A surface that mixes acidic side chains, aromatic rings and a long, largely polar loop asks a binder to satisfy charges and hydrogen-bonding groups while also fitting closely against nonpolar atoms. The NinX family protein of a Pseudomonas phage posed this problem to a 94-residue minibinder. All structures and binding effects described here were computed, and none was measured.

Target sequence: MSETVEVNTCDLEGPALNWAVAFAENEQGLNIVKRWRMVALHNALYVPSSDWSQGGPLITKYLIEFAVEHARTICAYLCDENGMNISGCSYGDTHLIAACRAIVTARLGETVNVPAELIK

Starting binder: SLEDLFDDYDIRLTENERGDAFTAEVDLDNGYRIFLSMREDLDGNIRLKARVVDPDGSVKVIRKVVDKDVSSLRDNPEEIVRDFLREVIRRYVQ

Structure prediction before any mutation:
């Protein structure tokens, strides 16, 4: 039994956020590289919150729109096929962080149970 | 009158599960289609968006911000949408 910690989705970052995205996407081969606190799909590192080649397809899949708010905070939200926003904002320091949080919120809700080994 | 036009339209307001985003679609008798959405921004103001599709398929996008001190999304989302729709029709639909 792996231990988990409940985390507010708006506070997810780094490996915990990357894991939450993989879990929300039902990705195959999801595993944790414990020594380095990293998330992998099979034998490839999974870092959609920091790697545009991994996060970009998710932005397309979820029709994510962005707004820059005060203090350079990025708001991300999901849209429908008509360009209408169907979610509230999720916030992050970067577009990828905001987008990943928006996806996790939409798929998993405002809290997520994250493997404890990915915290800290 | 404009009021009669609004009374004749079936406006279906859809709320997301969290209650922080709303959408609506209105098909007008003259062939226009209007898509609406609203959300709350970081400061609590209401961000409104409309996509107006004329009968030829041409699109206009309208955005508006309503100050939280004037209206609250929690208190009267349907009134906010109706007021915005009325403005959009008046200004952008022939």

The target offered E65, E69, Y77 and Y91 on strands, and a loop running through N82, G83, M84, N85 and on to C89. The binder met them with three strands and nearby loops. Each mutant carried one change to the parent, the best design up to that point.

D20R, in a binder loop, made the modelled interaction weaker. The aspartate had hydrogen-bonded to the backbone of target G88, whereas the mutant could not be placed reliably. A long, positive side chain probably made a poor replacement for a short hydrogen-bond acceptor.

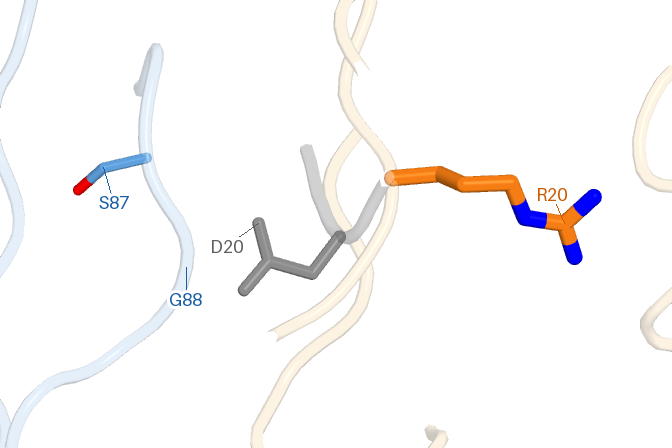
D20R is overlaid on the parent's pose near target S87 and G88, with the old side chain gray, the new one orange and target residues blue. These views use one predicted model apiece and draw its polar contacts as dashes; only those that persist from model to model count as bonds in the text.

R18E, in the same loop, was inferior by the score. The arginine had rested against target T105 and E110, forming a salt bridge with the latter. With glutamate the binding pose became uncertain, plausibly because attraction had turned into repulsion.

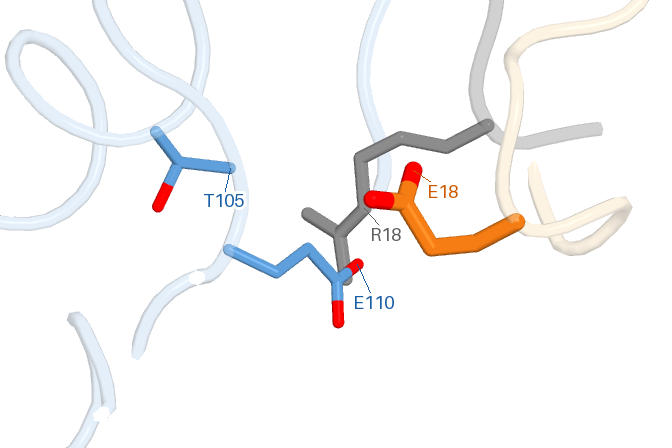
R18E is shown with target T105 and E110.

R51K, on the binder's fourth strand, strengthened the modelled interaction and became the parent. Arginine had only grazed target N82 and M84, while lysine settled against N82, although binder S37 lost a hydrogen bond to target N85. The slimmer side chain may have fitted the loop better.

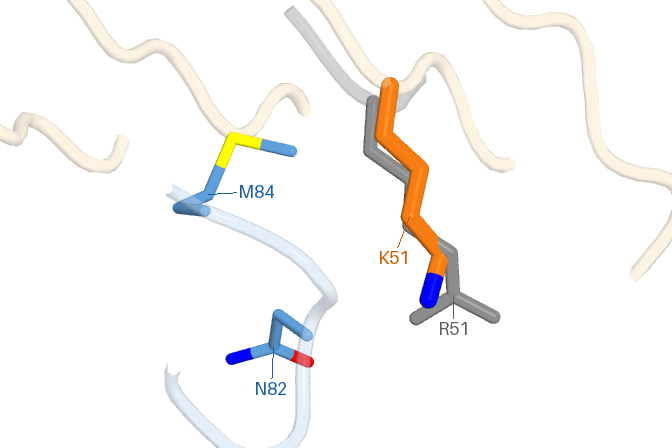
R51K is shown with target N82 and M84.

L36Q, on the third strand, was superior by the score and was carried forward. Both leucine and glutamine merely brushed target M84, so direct contacts did not explain the gain. Elsewhere, binder R39 acquired a hydrogen bond to target N85, which could reflect a small shift in the pose.

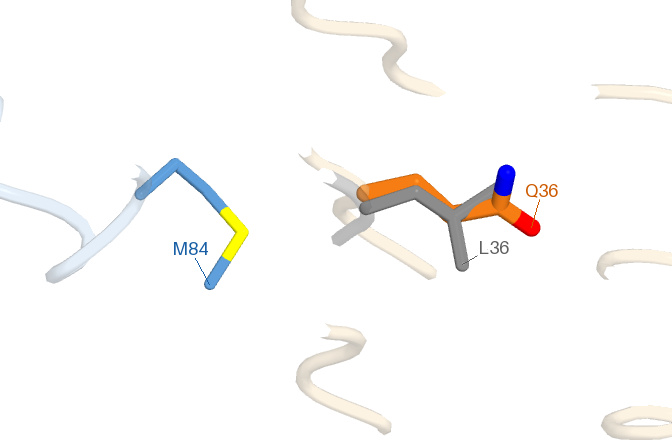
L36Q is shown with target M84.

With F35H, on that same strand, the modelled interaction weakened. Histidine lay against target N82 and M84 just as phenylalanine had, but binder L42 lost its contact with target H70. The smaller, more polar ring was perhaps a poorer partner for methionine.

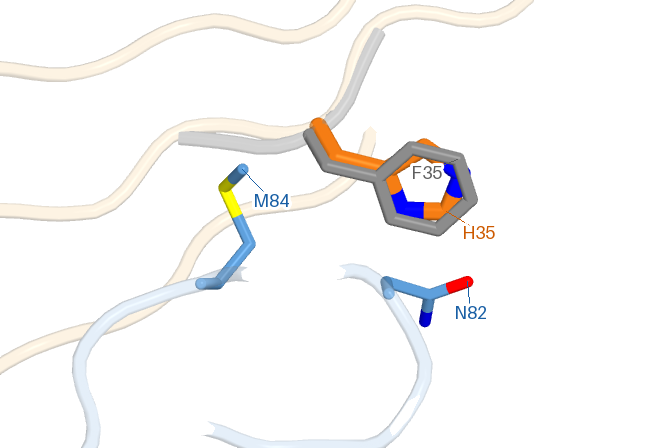
F35H is shown with target N82 and M84.

K49H, on the fourth strand, was far inferior by the score. Lysine had formed a salt bridge with target E65, hydrogen-bonded to the G83 backbone and leaned on M84. The mutant had no dependable pose; histidine, shorter and mostly neutral, probably could not do all three jobs.

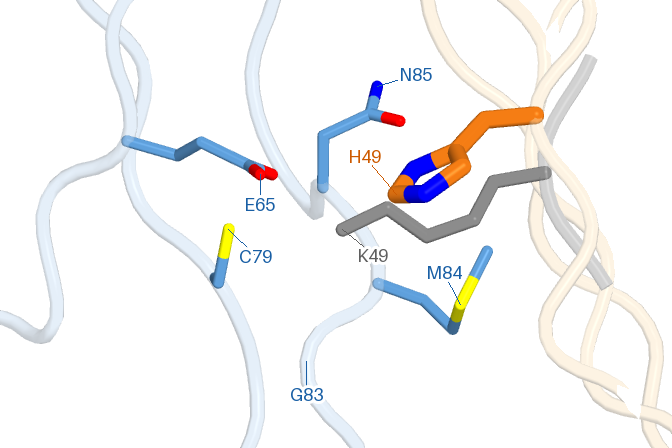
K49H is shown with target E65, G83, M84 and N85.

R18K left the modelled interaction about the same, and the parent stayed. Lysine preserved the salt bridge with target E110, although the T105 contact disappeared, as did the hydrogen bond from binder R39 to target N85. Together with R18E, this suggested that positive charge mattered more here than arginine's shape.

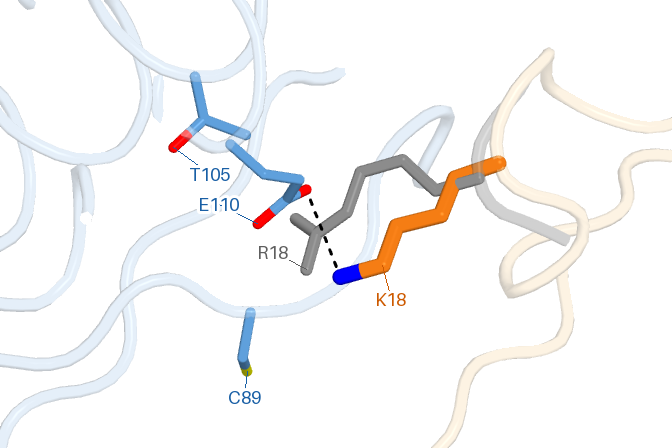
R18K is shown with target C89, T105 and E110.

R39V, on the third strand, gave a stronger modelled interaction and was adopted. Arginine had made a salt bridge with target E69 and hydrogen bonds to Y77 and N85. Valine gave these up but still nestled against Y77 and N85. Binder R47 now reached target Y77, while binder L42 lost contact with target H70. A compact residue that favors strands may have made room for R47, and polar contacts near water can be worth less than they appear.

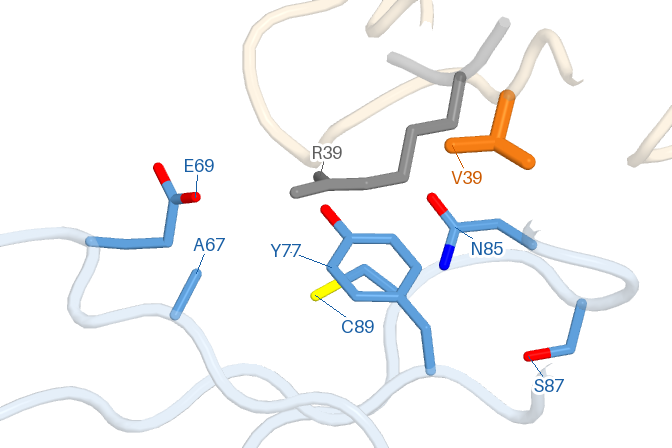
R39V is shown with target E69, Y77, N85 and C89.

K51M made the modelled interaction much weaker. In the parent, lysine both touched target N82 and hydrogen-bonded to its backbone. Methionine has a similar shape but no amino group to donate that bond, a likely reason why no reliable complex emerged.

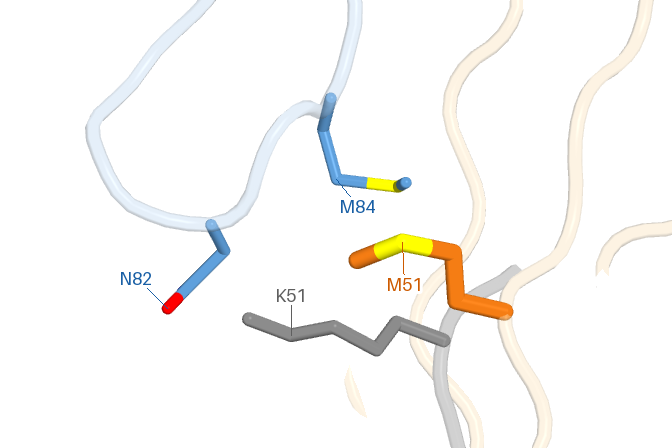
K51M is shown with target N82 and M84.

D43A, in the binder loop after the third strand, was level with the parent by the score and was not kept. Aspartate had sat near the like charge of target E69, and alanine made no lasting contact. Any repulsion relieved was apparently too small to matter.

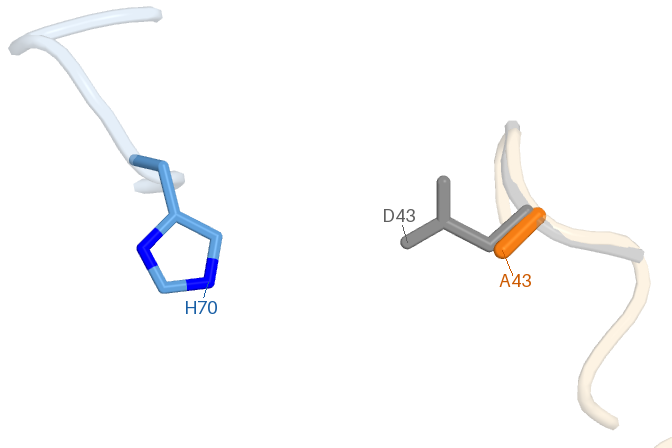
D43A is shown with target H70.

T23S, on the second strand, weakened the modelled interaction. Threonine had lightly touched target D80, M84, N85 and I86, whereas serine held no consistent contact. The missing methyl group may have helped fill the interface, or threonine's stronger preference for strands may have steadied the binder.

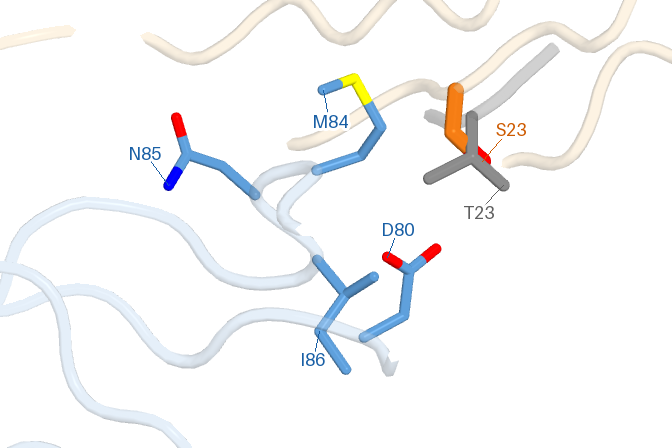
T23S is shown with target D80, M84, N85 and I86.

By the score, K49V was far inferior. Valine still touched target M84, but the salt bridge with E65 and the hydrogen bond to the G83 backbone were gone. As with histidine, the result pointed to a need for lysine's reach and charged tip.

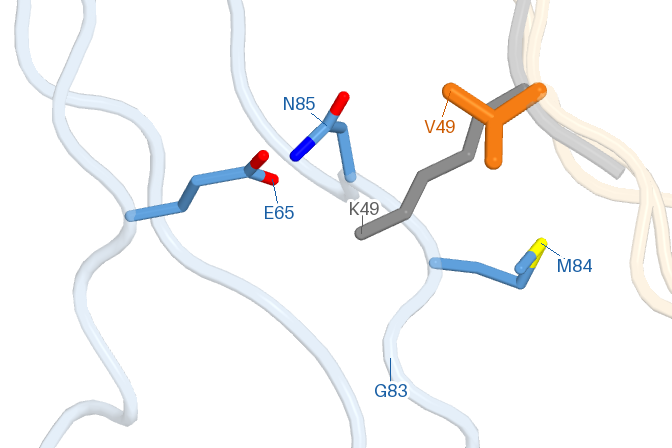
K49V is shown with target E65, G83, M84 and N85.

R47L, on the fourth strand, made little difference to the modelled interaction, so arginine remained. It had lain against target Y77 and hydrogen-bonded to it, while leucine only skimmed the ring. Those contacts seemed to contribute little on balance, which cautioned against crediting them with the gain from R39V.

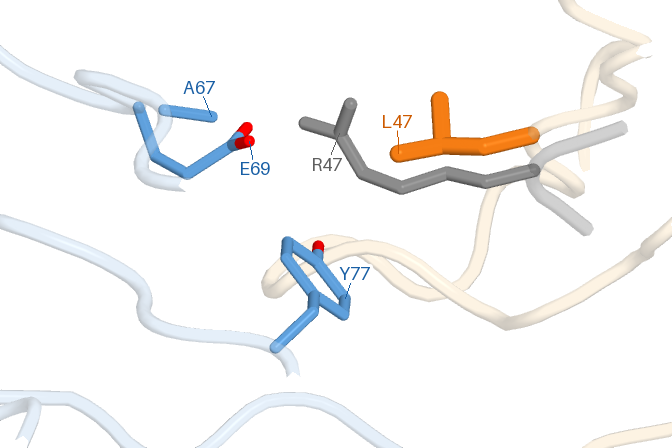
R47L is shown with target A67, E69 and Y77.

Under K51L, the modelled interaction became much weaker. Lysine's contact with target N82 and its hydrogen bond to that backbone gave way to an uncertain pose. Two nonpolar replacements had now fared alike, supporting the inference that this position needed a charged hydrogen-bond donor.

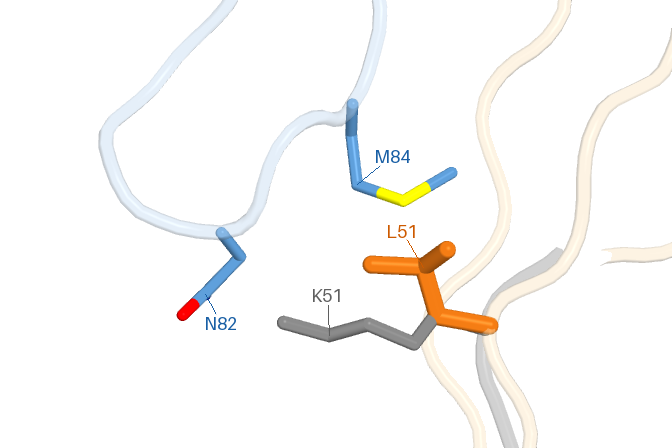
K51L is shown with target N82 and M84.

L42R, in the loop after the third strand, proved superior by the score and became the parent. Leucine had rested on target Y91; arginine kept that contact and added a hydrogen bond to Y91 through its own backbone. Binder R47 also came against target C89. Arginine's flat, positive head often suits aromatic rings, though the backbone bond suggested that loop placement contributed too.

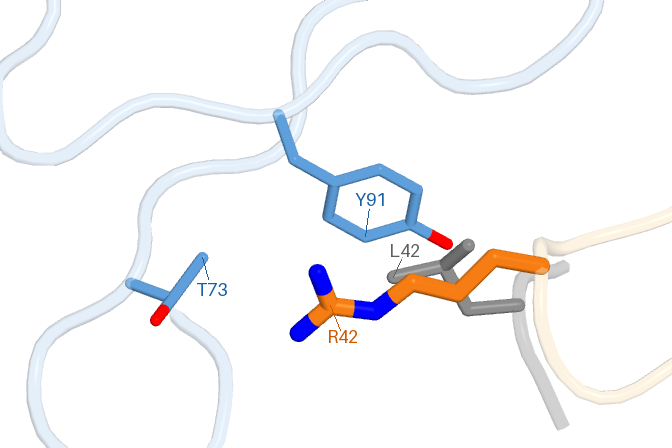
L42R is shown with target T73 and Y91.

S37Y, on the third strand, left the modelled interaction far weaker. Serine had tucked against target M84 and N85 and hydrogen-bonded to the N85 backbone. The mutant could not be positioned with confidence, probably because a large ring did not fit where the chains approached so closely.

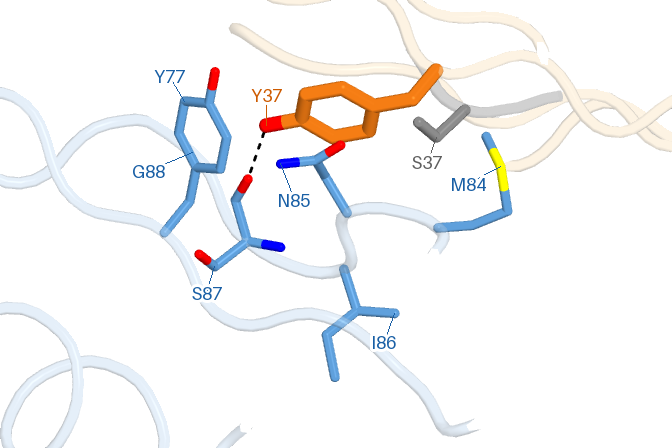
S37Y is shown with target Y77, M84, N85 and I86.

D20L came out far inferior by the score. In this parent the aspartate only grazed target G88, yet leucine made no stable contact and binder R18 lost its salt bridge with target E110. Since arginine had also fared poorly here, aspartate may have helped shape the loop that presented R18.

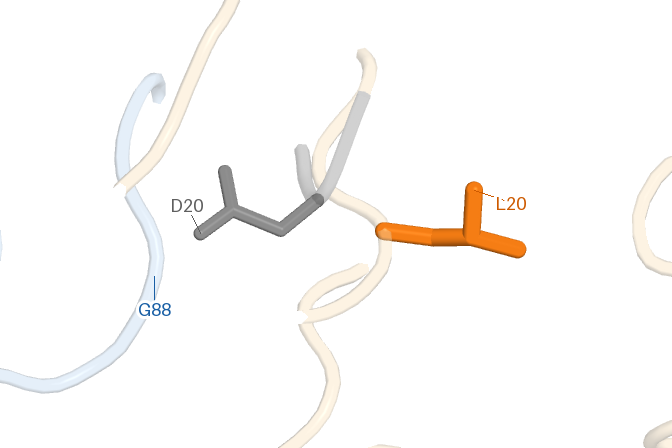
D20L is shown with target G88.

The best design overall carried L36Q+R39V+L42R+R51K. It was far superior to the starting binder by the score, and its interface was predicted with confidence.

Final binder: SLEDLFDDYDIRLTENERGDAFTAEVDLDNGYRIFQSMVEDRDGNIRLKAKVVDPDGSVKVIRKVVDKDVSSLRDNPEEIVRDFLREVIRRYVQ

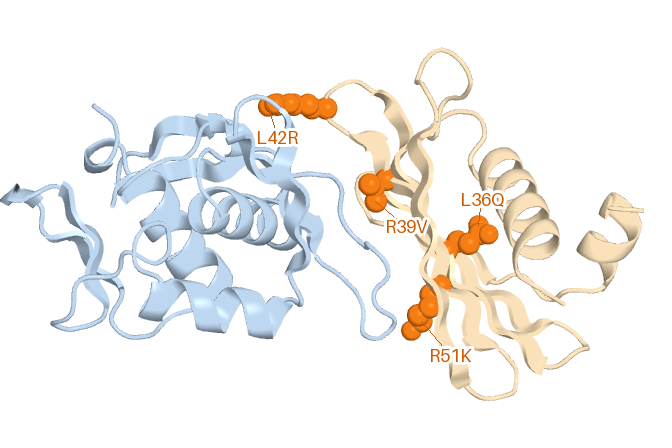
The whole final complex is shown with the target pale blue, the binder pale orange and the side chains that differ from the start as orange spheres.

The predictions favored a binder that offered lysines to the target's loop: K49 bridging E65 and the G83 backbone, and K51 bonding to the N82 backbone. Beside them, they favored a small hydrogen-bonding residue at binder position 37 against target M84 and N85, phenylalanine at 35 against N82 and M84, and compact valine at 39 against Y77 and N85. Around this core, they preferred a positive charge at binder position 18 for target E110, arginine at 42 for Y91, aspartate at 20, threonine at 23 and, for unclear reasons, glutamine at 36.

Binder positions 43 and 47 tolerated the changes tried, although R47 ended up paired with target E69. Binder R63 paired with target E65 but was never varied. The changes to avoid, by these predictions, were replacing either lysine with an uncharged residue, adding bulk at 37, putting an acid opposite target E110, and exchanging binder D20 for a larger positive or nonpolar side chain.